The target is a putative aliphatic sulfonates-binding protein from Pandoraea, possibly a single domain of it.

Target sequence: MRRATAAALSVAAILPFAGKAADKPVLVVGDQAYNAQSLFEASGALQDAPYTVSWKQFPAGTPVIEAVNAGALDIGLQGDGPVLFLAAQGAPVKVIGIYRDSPDSVVLLAGPHTQIKTVADLKGKTVAITRGGWSQQLVQAALTSAGLPLDAVKYSYLASVDSAAALQAGKVDATATWEPYVTRLRQAGARTVVTARGLIAAQSYLSTTQKVIDTKRELLGDFVQRYQRAREWSLADPRHIERYADVWAGKSRVDPKLAHQWFSTSRIRYEPLTDAAIAEAQKSVDDFVKTGTLTKGFDVRGLFDTSFNKFTQAAR

The site spans strand residues Val28, Ser54, Lys56 and Phe58, helix residues Thr62, Pro63, Glu66, Ala67, Ala70 and Gln89, and loop residues including Pro59, Ala72, Leu73 and Arg131.

The binder, a 64-residue miniprotein, meets it with two helices and starts as: SLTEEDVKIQAELWREFFKELKRKLDSGEITFEEYDEYFDFFDEAYLADDPIKALRELIEKLKR

Here is the predicted structure of the unmutated complex.
């Protein structure tokens, strides 16, 4: 409550304001590549919200969760790894929702210049990964699942865009990646070795802090509910994903035909904060410890605020 | 490609930047429009040829 009522304005130094559009609360939301911003614009799911959203576009997930932790964002949308790493350091970050594409969307690809067909064929090969991300997680989970030591391959540490280029140029033998690179690399003759299915969670989080929960719980809950509805809308009809792709293409300055191609396989779903989802996150932390990516694990249950399930599981 | 030390320095600078940015908004030293612009400046610094140098310069600009 900022000020006293308008009725007292001329007499007291109390300046009330009520019922004005300028008085709507603002949620500051960190997004990547216009993904969520375009989803909400295409679906109209923020129409009627009792707040406005100020979208901040980030080039990567790690600065998103750092900005959340610093209090500069109310909500961050980013992959699980950066959130799990920061939580392992004791940061008071919280997860209030999960979203995820098909596990087949994260793919370990072998270059067409190689004879690699199975994980065992990676022995002695050069594999491009990005530290702490899904590429590292998938490659190392695949090696472990095949009974191979992590040093069975030579690691080339590259960003995702550089990994795709290096594979295409024959400078590395394999990499793990996702769209927009998977479609392009497959068309250039790269072969699928494995996907994330059964190997890594590849979760993405709607993240916040306990401080923001304590002050804005109902606004956060409303946003999560609308995010779920927008994701369900995008999957309900092929024309909806096409509309989403058109809005995204306009913001991203990408050819709409290319955007339609990439979005046609997208199956991003909102997921409630279940024991199964939390167990998947715990496995990711445990695997980070096994690979030496984290020195010490932690119990992930406290990271997830499951009280937010009531906003997405019950009609209001 | 950044070294492991450079990654740690970068994360520390991000924390410094975002904390100061929020502090200035809350104190009224900057407007919400200026707050929004600093996120664009952050993206520019992140994508620069020398991201650590660019980020240090951005922090100096913010603190003025």
């Amino acid at each position: 409550m900022r000020r006293a009522t308008a009725a007292a304005l001329s007499v007291a130094a109390i300046l009330p304001f009520a019922g004005k559009a300028a008085d709507k609360p603002v949620l500051v939301v960190g997004d990547q590549a216009y993904n969520a911003q375009s989803l909400f614009e295409a679906s109209g799911a923020l129409q009627d919200a009792p707040y406005t959203v100020s979208w901040k576009q980030f080039p990567a997930g790690t600065p998103v969760i750092e900005a959340v932790n610093a209090g500069a964002l109310d909500i961050g949308l980013q992959g699980d790894g950066p959130v799990l790493f920061l939580a392992a350091q004791g940061a008071p970050v919280k997860v209030i929702g999960i979203y995820r594409d098909s596990p087949d969307s994260v793919v370990l690809l072998a270059g067409p210049h190689t004879q690699i067909k199975t994980v065992a064929d990676l022995k002695g090969k050069t594999v491009a990964i990005t530290r702490g991300g899904w590429s590292q997680q998938l490659v190392q989970a695949a090696l472990t699942s095949a009974g191979l030591p992590l040093d069975a391959v030579k690691y080339s540490y590259l960003a995702s865009v550089d990994s795709a280029a290096a594979l295409q140029a024959g400078k590395v033998d394999a990499t793990a990646t996702w769209e927009p690179y998977v479609t392009r690399l497959r068309q250039a003759g790269a072969r699928t070795v494995v996907t994330a299915r059964g190997l890594i969670a590849a979760q993405s989080y709607l993240s916040t802090t306990q401080k923001v929960i304590d002050t804005k719980r109902e606004l956060l809950g409303d946003f999560v509910q609308r995010y779920q509805r927008a994701r369900e809308w995008s999957l309900a009809d092929p024309r909806h994903i096409e509309r989403y792709a058109d809005v995204w293409a306009g913001k991203s300055r990408v050819d709409p035909k290319l955007a339609h191609q990439w979005f046609s396989t997208s199956r991003i779903r909102y997921e409630p904060l279940t024991d199964a989802a939390i167990a998947e996150a715990q496995k990711s932390v445990d695997d980070f410890v096994k690979t030496g990516t984290l020195t010490k694990g932690f119990d992930v249950r406290g990271l997830f605020d499951t009280s937010f399930n009531k906003f997405t599981q019950a009609a209001r | 490609s950044l070294t492991e030390e450079d990654v740690k320095i970068q994360a520390e600078l991000w924390r410094e930047f975002f904390k100061e940015l929020k502090r200035k908004l809350d104190s009224g030293e900057i407007t919400f429009e200026e707050y929004d612009e600093y996120f664009d400046f952050f993206d520019e610094a992140y994508l620069a040829d020398d991201p650590i140098k660019a980020l240090r310069e951005l922090i100096e600009k913010l603190k003025r």

All structures and binding effects here are model predictions, not laboratory measurements. Each variant is made from, and compared with, the best design so far, called the parent. Swaps are always in the binder.

## Variant 1: position 36

Aspartate 36 to glutamate scores below the parent. The longer side chain keeps the salt bridge to target Lys56, packs against it and adds a hydrogen bond to target Ser54. Elsewhere, binder Arg15 loses its hydrogen bond to target Gln89, which may offset these gains.

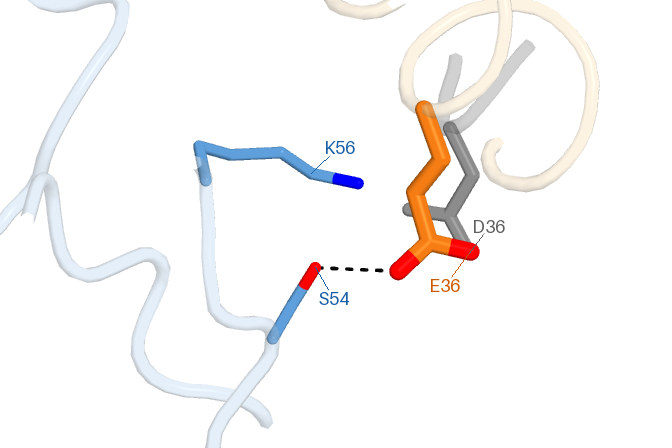
Aspartate 36 to glutamate near target Ser54 and Lys56, with the old side chain gray, the new one orange and target residues blue. These views use one predicted model apiece and draw its polar contacts as dashes; some don't hold up in repeat predictions, and the text doesn't count them.

## Variant 2: positions 4, 15, 32 and 46

Glutamate 4 to aspartate, arginine 15 to serine, phenylalanine 32 to tyrosine and tyrosine 46 to valine are together predicted to be harmful. Ser15 is too short to replace the arginine's bonds to target Glu66 and Gln89, and Tyr32 loses the packing on target Val28 and Ser54. Either loss could matter; the other swaps preserve their contacts.

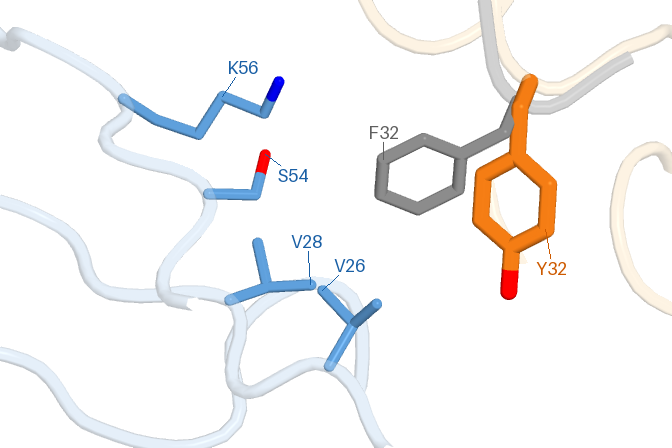
Phenylalanine 32 to tyrosine beside target Val28, Ser54 and Lys56.

## Variant 3: position 39

With phenylalanine 39 to leucine, the design is far less likely to bind, by the model, which cannot place it confidently. The parent's ring lies against target Lys56, Phe58 and Leu73. Leucine is also hydrophobic, but probably cannot fill that space as a broad, flat ring does.

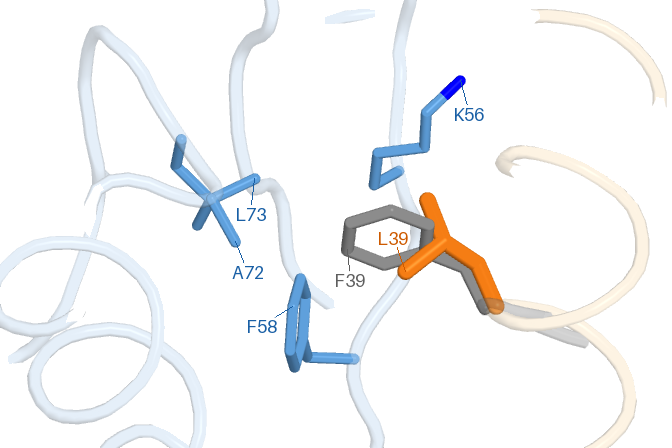
Phenylalanine 39 to leucine, overlaid on the parent's pose, with target Lys56, Phe58 and Leu73.

## Variant 4: positions 11, 35, 46 and 47

Alanine 11 to isoleucine, tyrosine 35 to valine, tyrosine 46 to serine and leucine 47 to methionine score far below the parent. Ile11 reaches target Thr62, but Val35 loses the hydrogen bond to target Ala72's backbone, and Ser46 only grazes target Pro59, where the tyrosine packed. Removing both rings is a plausible cause, though no swap is isolated.

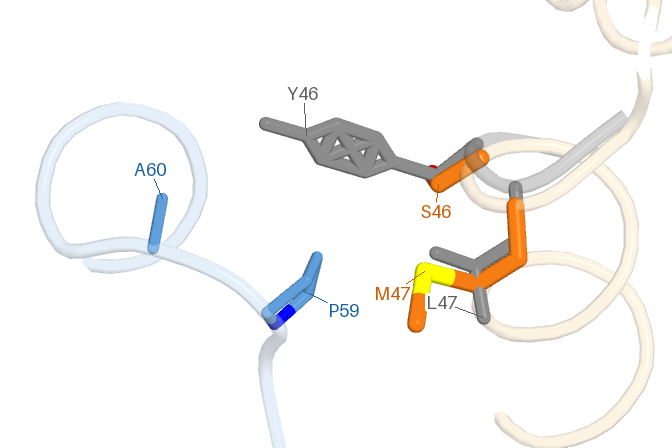
Tyrosine 46 to serine and leucine 47 to methionine near target Pro59 and Ala60.

## Variant 5: position 15

Arginine 15 to glutamate is predicted to destabilize the complex severely, leaving no reliable pose. The arginine forms a salt bridge with target Glu66 and a hydrogen bond to target Gln89. Reversing its charge likely turns attraction to Glu66 into repulsion.

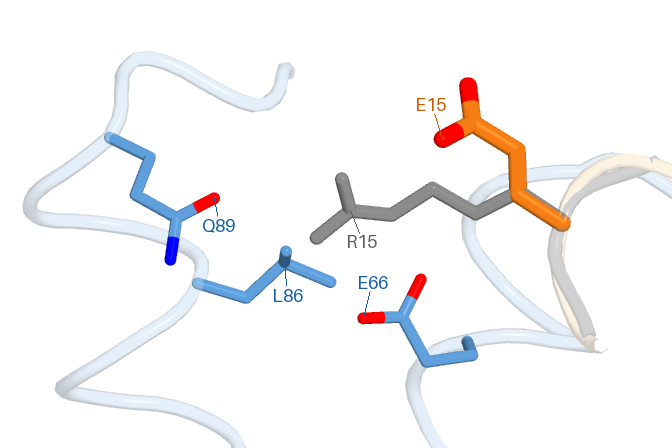
Arginine 15 to glutamate, overlaid on the parent's pose, with target Glu66 and Gln89.

## Variant 6: positions 18, 32, 39 and 43

Phenylalanine 18 to methionine, phenylalanine 32 to valine, phenylalanine 39 to leucine and aspartate 43 to tyrosine are predicted to be very harmful. No trustworthy pose emerges. Among the rings removed is Phe18, which covers target Phe58, Ala67 and Ala72. Leu39 alone already scores very poorly, so the other swaps cannot be judged.

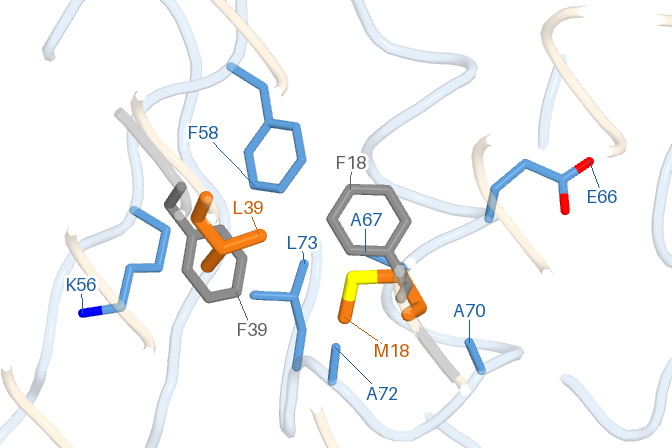
Phenylalanine 18 to methionine and phenylalanine 39 to leucine, overlaid on the parent's pose, around target Phe58, Ala67 and Ala72.

## Variant 7: positions 11, 15, 19 and 39

Alanine 11 to arginine, arginine 15 to tyrosine, lysine 19 to methionine and phenylalanine 39 to tryptophan make binding much less likely, by the model. The binder shifts. Tyr15 rests on target Ala70, giving up the salt bridge to target Glu66, which Arg11 merely brushes. Trp39 retains packing only on target Phe58.

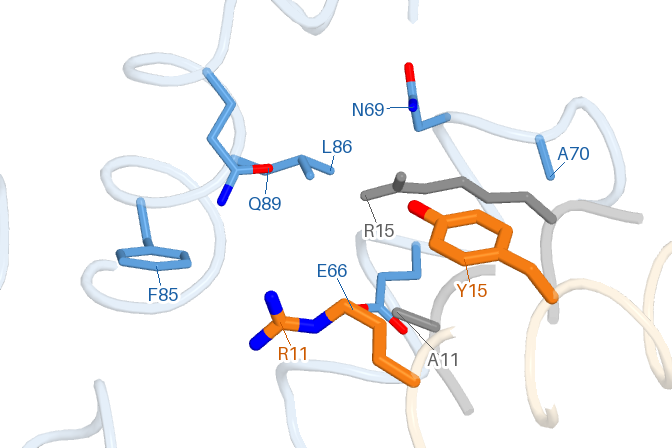
Arginine 15 to tyrosine and alanine 11 to arginine near target Glu66, Ala70 and Gln89.

## Variant 8: position 14

Tryptophan 14 to phenylalanine is predicted to be harmless, scoring about level with the parent, and is not kept. The smaller ring still covers target Thr62 and Pro63 and also meets target Glu66, suggesting that either aromatic serves.

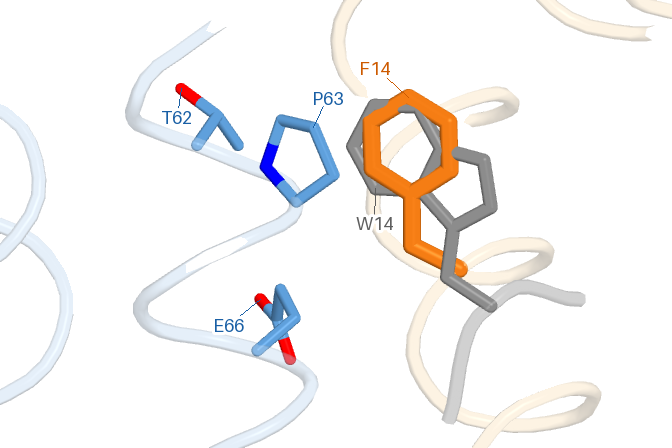
Tryptophan 14 to phenylalanine against target Thr62, Pro63 and Glu66.

## Variant 9: position 11

Alanine 11 to isoleucine is predicted to be helpful, and this variant becomes the parent. Alanine hardly reaches target Glu66, whereas isoleucine packs against it, perhaps using the nonpolar stem of that charged side chain. The same swap was in variant 4, showing how a group can conceal a useful change.

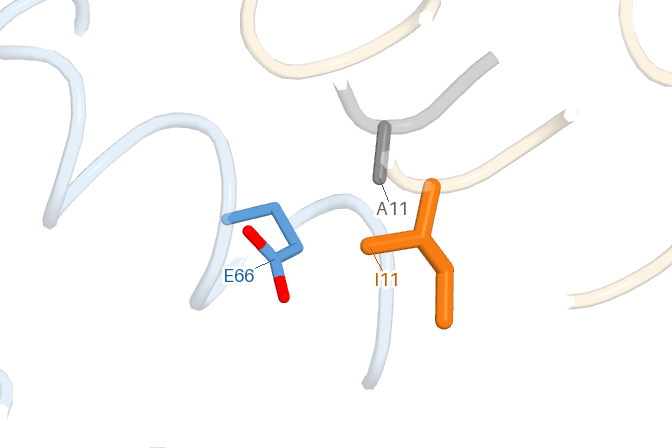
Alanine 11 to isoleucine beside target Glu66.

## Variant 10: positions 7, 25, 35 and 36

Valine 7 to tyrosine, leucine 25 to tyrosine, tyrosine 35 to phenylalanine and aspartate 36 to serine score above the parent, and all are carried forward. Where valine made no lasting contact, Tyr7 hydrogen-bonds to target Thr62 and packs on target Arg131. Phe35 trades a backbone hydrogen bond for packing on target Ala72. Ser36 hydrogen-bonds to target Lys56, replacing the salt bridge. Tyr25 stays out of the interface, and Ile11 loses its packing. The gain belongs to the set as a whole.

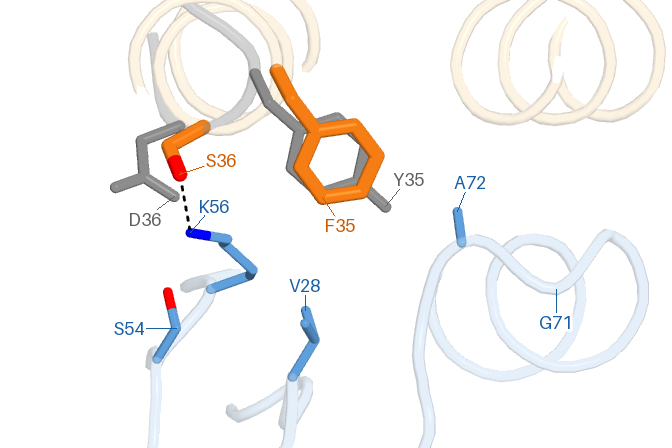
Tyrosine 35 to phenylalanine and aspartate 36 to serine near target Lys56 and Ala72.

## Variant 11: positions 19, 39, 46 and 47

For lysine 19 to glutamate, phenylalanine 39 to tyrosine, tyrosine 46 to tryptophan and leucine 47 to valine, the model predicts a much less stable complex, with no dependable pose. A hydroxyl at 39 may suit the largely nonpolar patch around target Phe58 and Leu73 poorly. Trp46 might also disturb the parent's packing on target Pro59, Ala60 and Pro63.

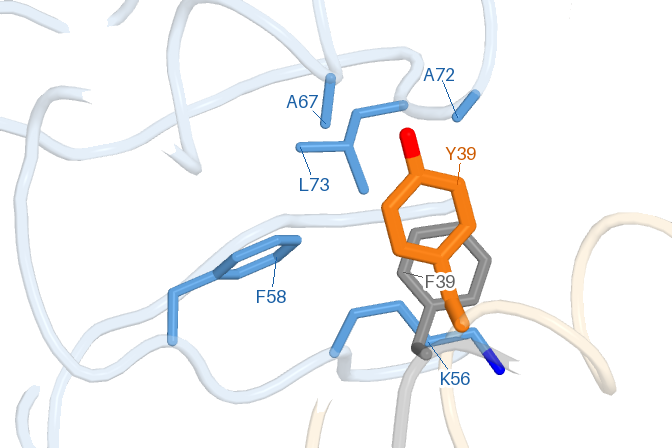
Phenylalanine 39 to tyrosine among target Lys56, Phe58, Ala72 and Leu73.

## Variant 12: position 4

Glutamate 4 to leucine leaves the score essentially unchanged, so the parent stays. Both side chains pack on target Arg131. The starting design's salt bridge here is already absent in the parent, which may explain why the charge is dispensable.

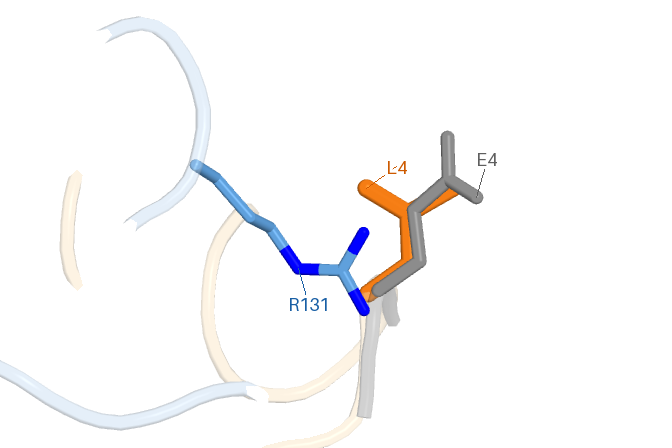
Glutamate 4 to leucine beside target Arg131.

## Variant 13: positions 11, 32, 39 and 43

Isoleucine 11 to phenylalanine, phenylalanine 32 to lysine, phenylalanine 39 to tryptophan and aspartate 43 to threonine score well below the parent, a large drop. Lys32 abandons target Val28 and Ser54. Phe11 packs on target Thr62, while binder Tyr7 loses its hydrogen bond there. Trp39 keeps the phenylalanine's partners, so its contacts do not explain the decline.

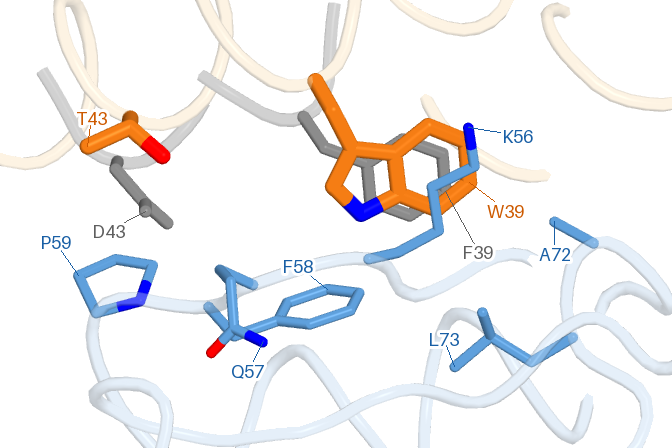
Phenylalanine 39 to tryptophan and aspartate 43 to threonine near target Lys56, Phe58 and Pro59.

## Variant 14: positions 7, 11, 35 and 36

Tyrosine 7 to valine, isoleucine 11 to alanine, phenylalanine 35 to tyrosine and serine 36 to aspartate are predicted to destabilize the complex greatly. The old bonds to target Ala72 and Lys56 return, but position 7 lets go of target Thr62 and Arg131, and binder Phe32 slips off target Val28. Only Tyr25 now differs from the start, so it seems insufficient to account for the earlier gain.

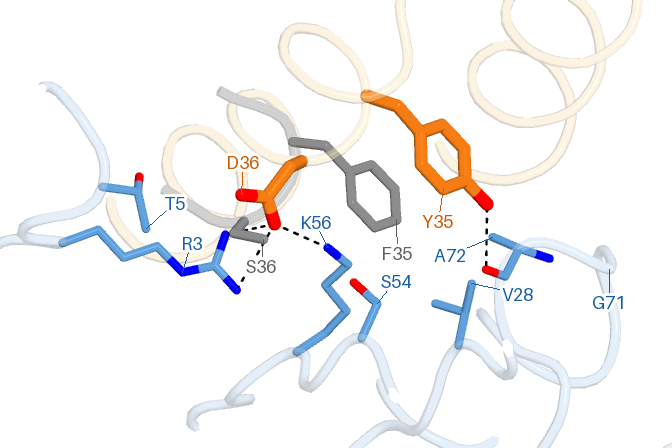
Phenylalanine 35 to tyrosine and serine 36 to aspartate near target Val28, Lys56 and Ala72.

## What the target wants

The best design is variant 10, which scores above the start and has a confidently predicted interface: SLTEEDYKIQIELWREFFKELKRKYDSGEITFEEFSEYFDFFDEAYLADDPIKALRELIEKLKR

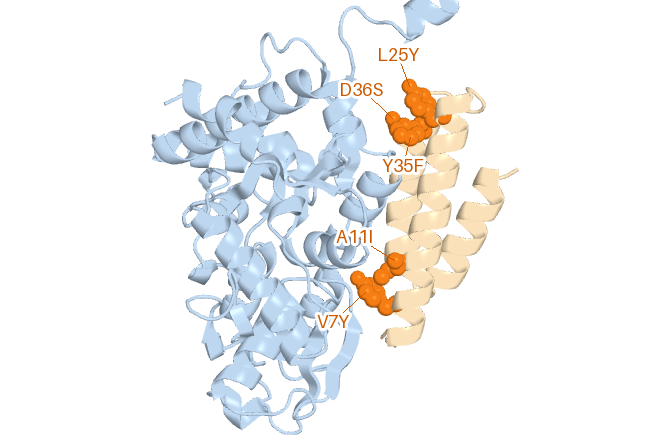
The final complex, with the target pale blue, the binder pale orange and side chains changed from the start as orange spheres.

The predictions favor an aromatic binder face, with the clearest evidence for Phe39 against target Lys56, Phe58 and Leu73. They also favor Arg15 opposite target Glu66 and Gln89, and Ile11 over alanine. Position 14 accepts tryptophan or phenylalanine, and position 4 glutamate or leucine.

Support is less direct for the other binder rings: Phe18 on target Phe58, Phe32 on target Val28, and Phe42 and Tyr46 by target Pro63. Tyr7, Phe35 and Ser36 are favored as a group, reaching target Thr62, Ala72 and Lys56 respectively.

The model disfavors a negative charge at 15, leucine at 39 and glutamate in place of aspartate at 36. Every variant replacing Phe32, Phe39 or Tyr46 scores lower, usually alongside other swaps, so keeping these rings is the safer choice.